# A minibinder against a DUF4367 protein from Flavobacterium pectinovorum

Target, a DUF4367 domain-containing protein: MNKIFSIIFICCFCINNYSQGTNKNDLSEKKKKSIDSKVLKIEKGIQEKSLEQVPNWNFTMIDTLIYITKDKHGIKKVNFETDKKPDFVEYSRKCQIYFDNDVPIFITENSNGKYKYDMEGINRKTNQYSDFKFKREISKNIKIYIKNWKKFDVIIINGNQEDYDIKNKIQFDELIKLALTPQKKK

Starting binder, 68 residues: MSELDKRASKLFRENVELLQKLAKKGSENAIEALEIMKKITDRPPDLLSEEAVKELEKAVEKVKKEVQ

The predicted pose of the binder on its target:
């Protein structure tokens, strides 16, 4: 696929937001403020202990602390905390997913990682290593405001182009599923 | 440290150099194994799955049979 075409698409998205800008910016700011208010209410409920925090375990994520914040109406927040150093990678993650009516509304992700091996592969189409590279480092400190979770219609603070890929929605859906299907620790 | 982490660590430590060497010589099996390694490194390390590790183990086994 043409790399220039992909760049133009992203620039057009950003330009369109600014070009229709005051109405779209105003709507986006109102949505962000609404989400911020809901997140603050959840955090206040945790601080005041009007929301229940329950630790969970999942053997798929054995080195990850998982806890769920809820009340009688449903899930309000899930937390993931990982710190692991297997031989091929060092990795830490703190991830928070906030919910309104069981739908994600806000995500924070702070993660750092370093792979031990500096590796390259071969792009089968070009038979060249320059187009096929392994990720060597992980460094994220992002906030995700969610306008529509089903469509992955989001505003990401301190993120990059790759963070808007639908694969990241799928990944967060995996995390949510793992948190909500706990297994008792042996 | 999980058993998956130990298995993945062993796979990377023991095979990455051989796989790169053979892939440069055009081995399709080595290229496939490196693609699977990339899939593993493209995901968060705390989401490493049994299926991904098994897939890599099978791909590495094919490469080892190729070189005897």
């Amino acid at each position: 696929m043409n790399k220039i075409f992909s760049i133009i698409f992203i620039c057009c998205f950003c330009i369109n937001n600014y070009s229709q800008g005051t109405n779209k910016n105003d709507l986006s700011e109102k949505k962000k403020k609404s989400i911020d208010s809901k997140v603050l209410k959840i955090e206040k409920g945790i601080q005041e202990k009007s929301l229940e925090q329950v630790p969970n375990w999942n053997f798929t994520m054995i080195d990850t602390l998982i806890y769920i914040t809820k009340d009688k109406h449903g899930i309000k927040k899930v937390n993931f905390e990982t710190d692991k150093k297997p031989d091929f990678v060092e990795y830490s993650r703190k991830c928070q997913i906030y919910f309104d009516n069981d739908v994600p509304i806000f995500i924070t992700e702070n993660s750092n990682g370093k792979y031990k091996y500096d590796m390259e592969g071969i792009n089968r189409k070009t038979n060249q290593y320059s187009d096929f590279k392994f990720k060597r480092e992980i460094s994220k400190n992002i906030k995700i405001y969610i306008k529509n979770w089903k469509k992955f219609d989001v505003i990401i603070i301190n993120g990059n182009q790759e963070d808007y890929d639908i694969k990241n929605k799928i990944q967060f859906d995996e995390l949510i599923k793992l948190a909500l299907t706990p297994q008792k620790k042996k | 440290m999980s058993e998956l982490d130990k298995r993945a660590s062993k796979l990377f430590r023991e095979n990455v150099e051989l796989l790169q060497k053979l892939a440069k010589k055009g081995s399709e099996n080595a290229i496939e194994a490196l693609e699977i390694m990339k899939k593993i490194t493209d995901r968060p390390p705390d989401l490493l799955s049994e299926e991904a590790v098994k897939e890599l183990e099978k791909a590495v086994e094919k490469v080892k049979k190729e070189v005897q």

The site spans the target's strand residues T82, K84, V89, Y91, R93 and Y115, loops around M61, F88, M119 and F134, and a helix bearing Q171, E174 and L175. The binder meets it with two helices and the loop that follows them.

All structures and effects here come from computation, not experiment. Each variant is built on and compared with the template, the best design so far. Edits are always to the binder.

## 1. S2H/R13Y

The S2H/R13Y variant's predicted grip on the target is far looser than before. In the template, S2 grazes the target's I62 and D63, and R13, on the first helix, forms a salt bridge with D87. The variant has no reliable docked position, and neither edit can be blamed separately.

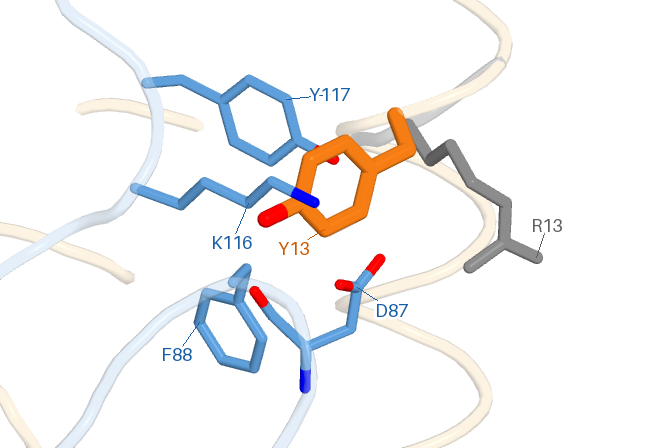
R13Y laid onto the template's pose near D87, F88 and Y117, with the old side chain gray, the new one orange and target residues blue. Dashes in these pictures mark polar contacts in a single prediction; the text goes by what most predictions agree on, which may be fewer bonds.

## 2. D42H/P44A

With D42H/P44A, the binder is predicted to hold the target much less firmly. D42, ending the second helix, has no steady partner, and histidine makes only glancing contacts. Loop residue P44 rests on the target's R93 and Q171, which alanine merely brushes. The first helix also loses contacts with the target's M119 and E120. Losing proline's ring may contribute.

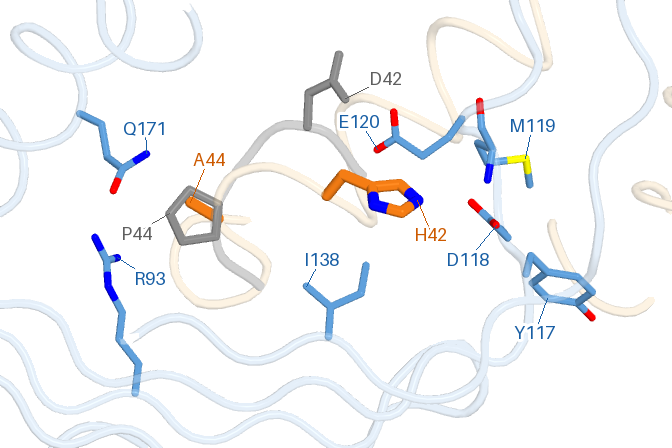
D42H/P44A with the target's R93, M119, I138 and Q171.

## 3. P45Y

P45Y is far weaker than the template in the model. P45 sits against the target's V89, Y91 and I138 while its backbone hydrogen-bonds to K84. Tyrosine keeps Y91 and touches K84, P86 and F88, but gives up V89, I138 and the hydrogen bond. It appears too large for proline's niche.

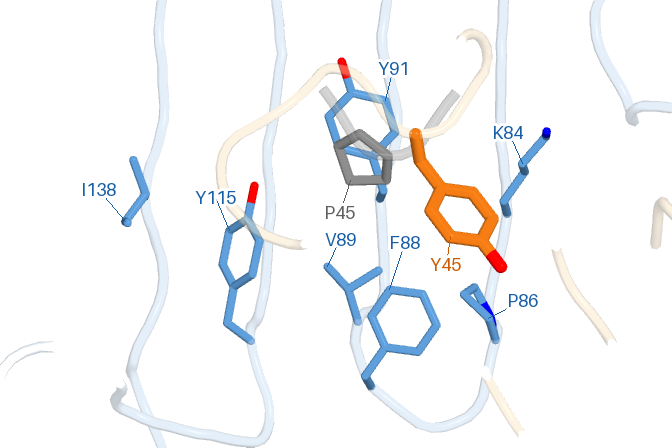
P45Y with the target's K84, V89, Y91 and I138.

## 4. D5R/A23V

The D5R/A23V change sharply decreases the binder's predicted affinity. On the first helix, D5 pairs with the target's K84 and leans on P86, despite lying near the negative D63, while A23 skims I122 and Y129. The variant finds no convincing pose. Placing arginine beside a lysine is a plausible cause, though not an isolated one.

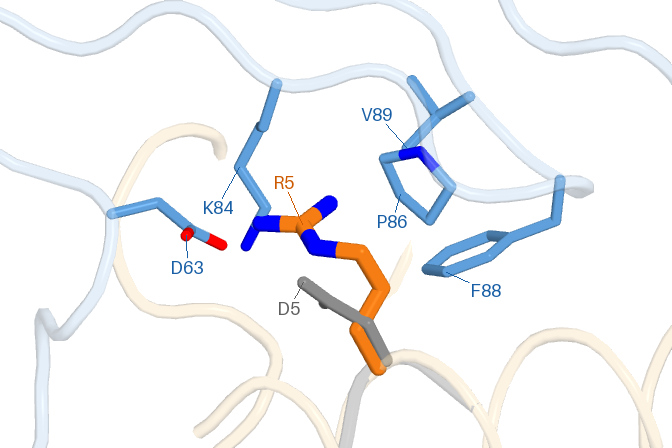
D5R laid onto the template's pose near the target's D63, K84 and P86.

## 5. E28W/M37V

The computed effect of E28W/M37V on binding is a large reduction. On the second helix, position 28 trades a salt bridge with the target's R124 for contact with N127, and position 37 shifts from F134 to M119. The binder's F12, V16 and Q20 all lose M119, suggesting that the disturbance reaches the first helix.

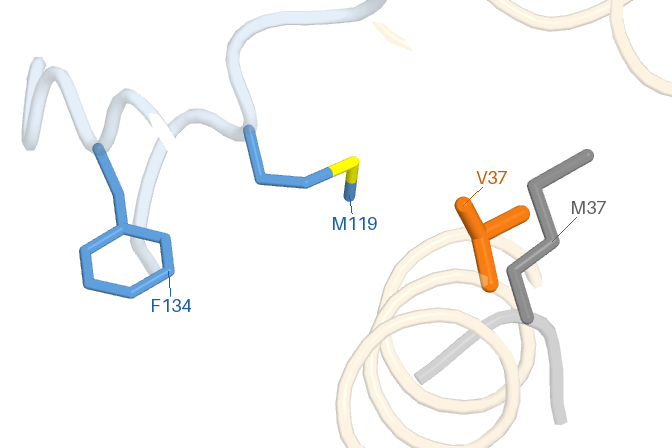
M37V with the target's M119 and F134.

## 6. P45A

The P45A variant's modelled grip is much looser than the template's. Alanine retains the backbone bond to the target's K84 and the contact with Y91, but loses V89 and I138, as tyrosine does. With both smaller and larger residues faring badly, proline's shape and stiffness probably matter.

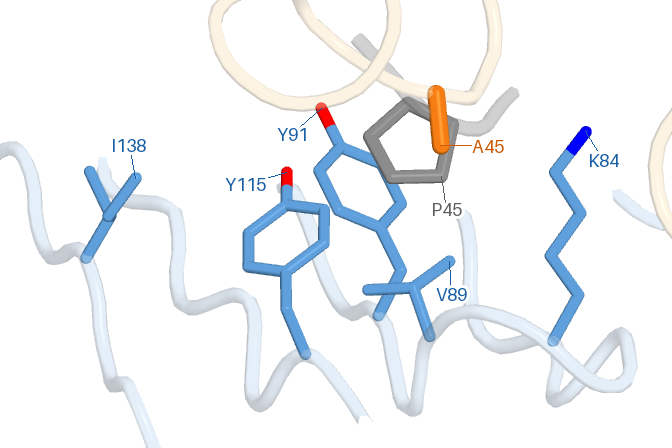
P45A with the target's K84, V89, Y91 and I138.

## 7. D42G

With D42G, the binder is expected to hold far less firmly. No dependable pose emerges, and the contacts do not explain why, since D42 has no steady target partner. Glycine may loosen the junction between helix and loop.

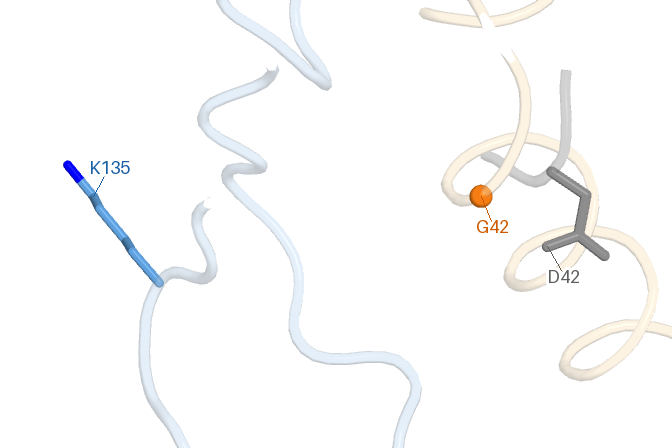
D42G with the target's K135.

## 8. D5E/I31M

D5E/I31M is computed to be much weaker than the template, and its placement is uncertain. Glutamate keeps the charge facing the target's K84 but extends it. Methionine replaces a branched second-helix residue that lies on the target's I122 and R124. Either mild change could be responsible.

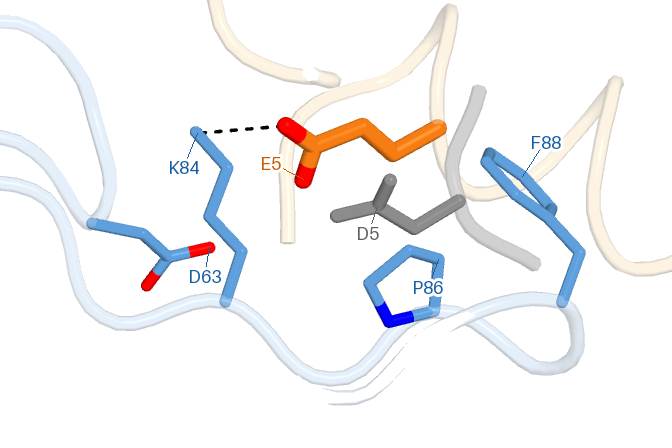
D5E with the target's D63, K84 and P86.

## 9. Q20Y/L48D

The Q20Y/L48D change greatly lowers predicted affinity and leaves no trustworthy pose. In the template, Q20 contacts the target's M119 and hydrogen-bonds to the E120 backbone, while loop residue L48 brushes T60 and F88. A bulky ring at the first position or a new charge at the second might interfere.

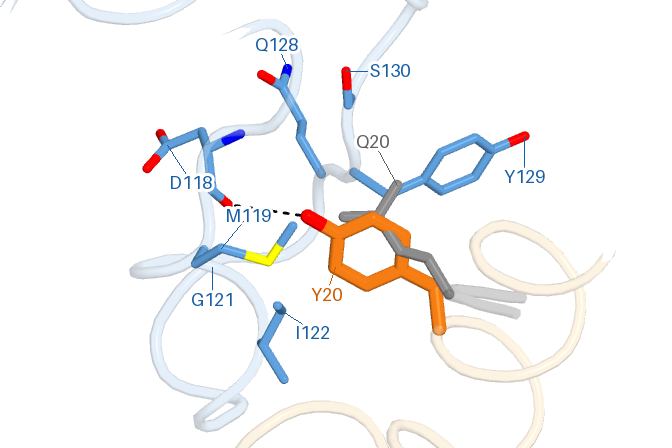
Q20Y with the target's M119, I122 and Y129.

## 10. M1H/F12A

The modelled effect of M1H/F12A is a steep reduction in binding, with no settled pose. M1 touches the target's P86, and F12 lies against F88, Y117 and M119. Removing the ring from that hydrophobic cluster seems the likelier cause, but the edits are not separated.

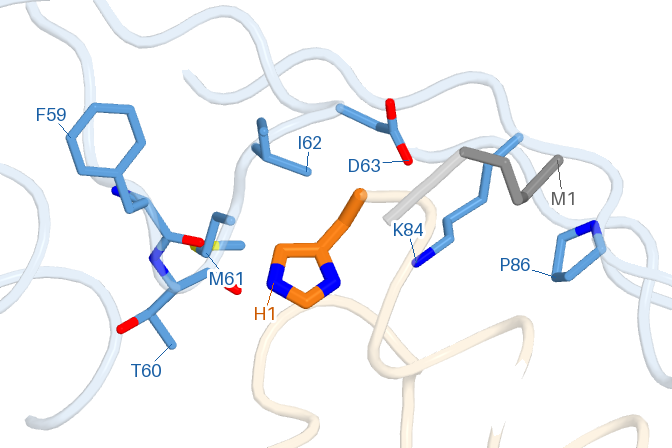
M1H laid onto the template's pose near the target's I62, D63 and P86.

## 11. R13M

The R13M variant's predicted grip is tighter than before. Arginine's salt bridge with the target's D87 gives way to methionine lying along D87, F88 and Y117, and the binder's S9 gains a hydrogen bond to the F88 backbone. A flexible nonpolar chain seems to suit this aromatic patch better than a charge does. Losing the bridge is therefore unlikely to explain variant 1 by itself. R13M joins the template.

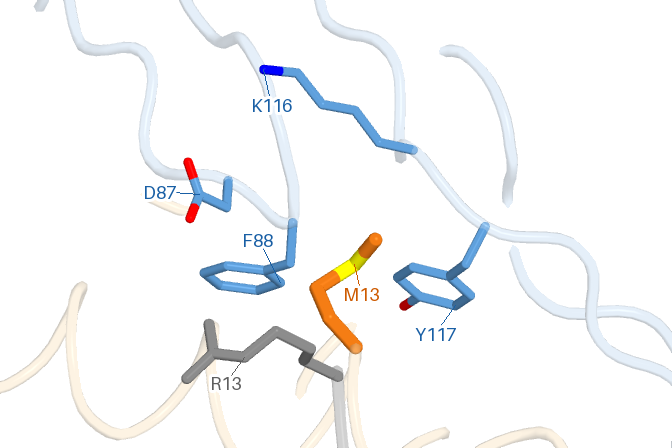
R13M with the target's D87, F88, K116 and Y117.

## 12. R43N

With R43N, the binder holds the target far less firmly in the prediction and cannot be placed with confidence. Loop residue R43 forms a salt bridge with E174 on the target's helix. Asparagine, shorter and neutral, presumably cannot replace that tether.

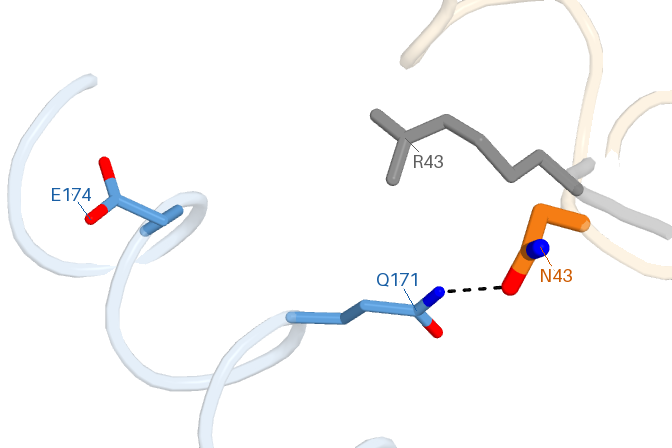
R43N with the target's Q171 and E174.

## 13. D5P/K24F

D5P/K24F is predicted to be far weaker than the template, and no clear pose forms. Proline removes the charge paired with the target's K84 and may distort the first helix. Phenylalanine replaces K24, which rests on and hydrogen-bonds to the target's Y129. Their shares of the loss are unresolved.

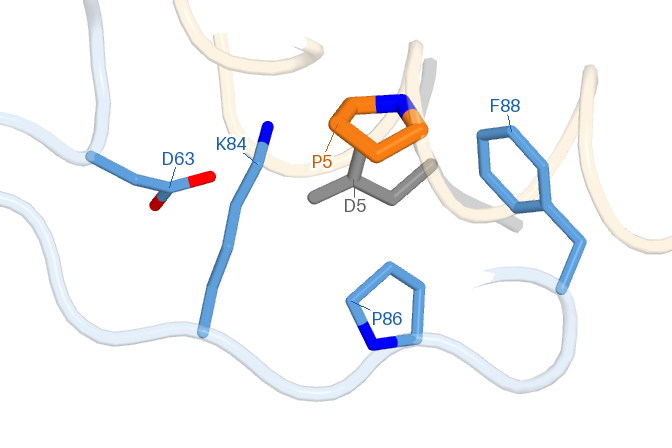
D5P laid onto the template's pose near the target's D63, K84 and P86.

## 14. A23L/L48Y

The A23L/L48Y change markedly decreases computed affinity. A23 only grazes the target's I122 and N127, as L48 does T60 and F88. The variant has no credible pose, and these faint contacts do not explain the loss.

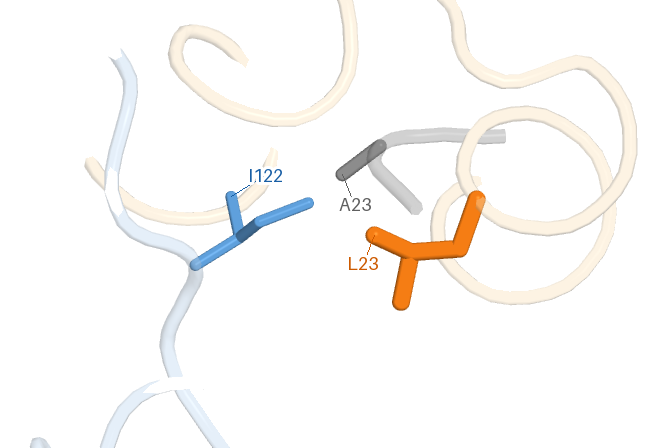
A23L laid onto the template's pose near the target's I122.

## 15. A23Y/E35Q

The predicted effect of A23Y/E35Q on binding is an improvement. Tyrosine reaches the target's I122, Y129 and F132, a patch that alanine hardly meets. Position 35, on the second helix, exchanges its salt bridge with R124 for contact with F132. The binder's Q20 and L34 also gain I122. Fuller burial of this hydrophobic loop may explain the gain, though neither edit earns the credit alone. Both enter the template.

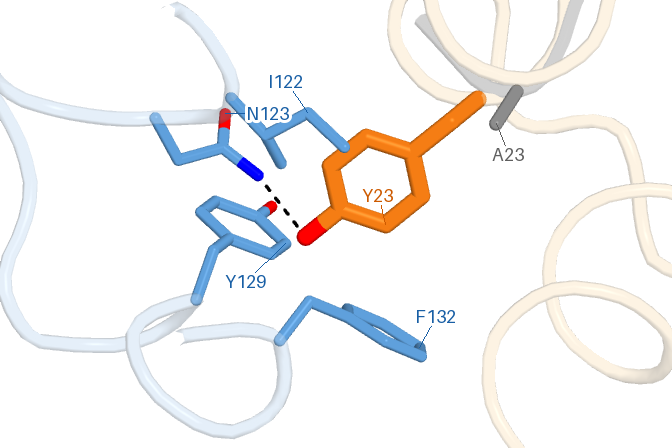
A23Y with the target's I122, Y129 and F132.

## 16. D5P

The D5P variant's expected grip is far looser than the template's, with no reliable pose. Proline alone is thus enough to do the damage here, perhaps by forfeiting the salt bridge to the target's K84, straining the helix, or both.

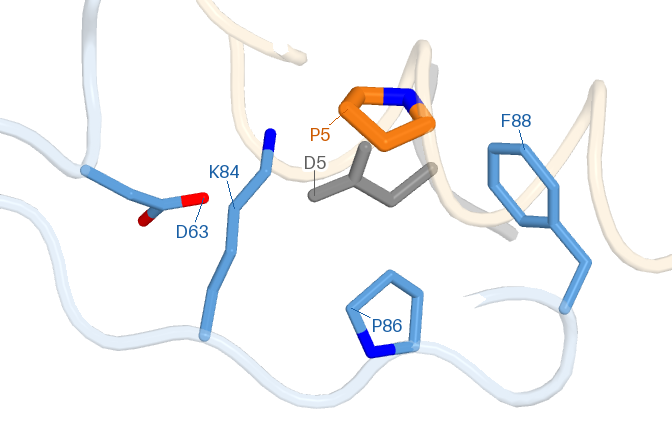
D5P laid onto the template's pose beside the target's K84, P86 and F88.

## 17. D5V

With D5V, the modelled binder holds much less firmly and again lacks a convincing position. Valine disrupts helices less than proline does, but it too cannot pair with the target's K84. That pairing probably outweighs any repulsion between aspartate and the target's D63.

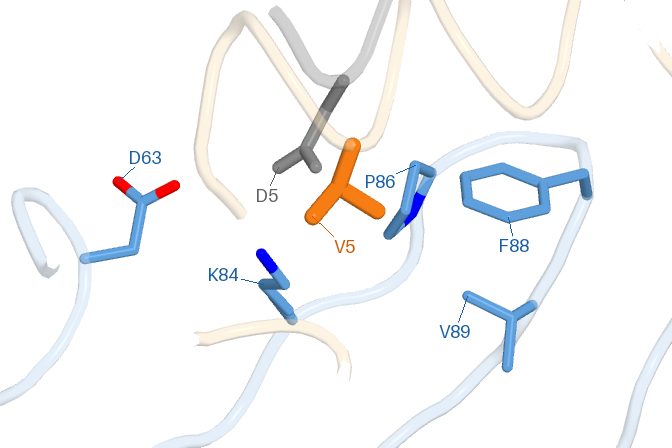
D5V laid onto the template's pose near the target's D63, K84 and V89.

## The final design

The best design carries R13M/A23Y/E35Q. It is predicted to bind better than the start, with a confidently modelled interface.

Final sequence: MSELDKRASKLFMENVELLQKLYKKGSENAIEALQIMKKITDRPPDLLSEEAVKELEKAVEKVKKEVQ

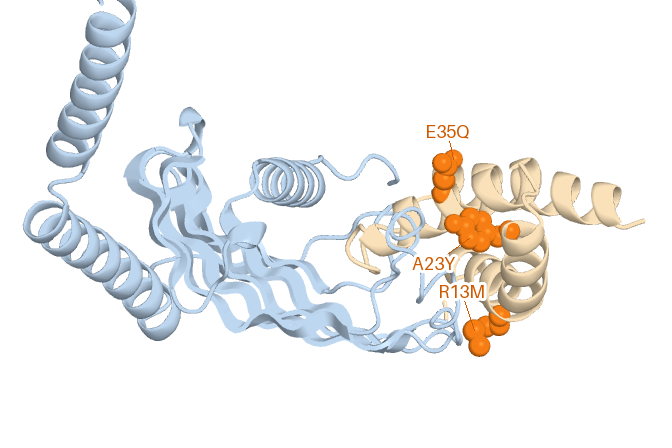
The final complex, target pale blue and binder pale orange, with side chains that differ from the start as orange spheres.

## What this target wants

The predictions favor nonpolar cover for the target's aromatic loops. The binder's F12 and a flexible M13 lie over the target's F88 and Y117, while V16 and Q20 meet M119. Y23, supported only in combination with Q35, joins L34 against the target's I122 and F132.

They also favor keeping the binder's loop intact. R43 supplies a long positive side chain for the target's E174, and P45 a compact ring for V89, Y91 and I138. P44, D46 and L47, none varied alone, cover the target's R93, T82 and M61. On the first helix, aspartate at position 5 remains the preferred partner for the target's K84.

The changes to avoid, on these predictions, are proline or valine at 5, glycine at 42, asparagine at 43, and alanine or tyrosine at 45. Salt bridges need judging individually: those to the target's D87 and R124 appear expendable, whereas those to K84 and E174 appear worth keeping.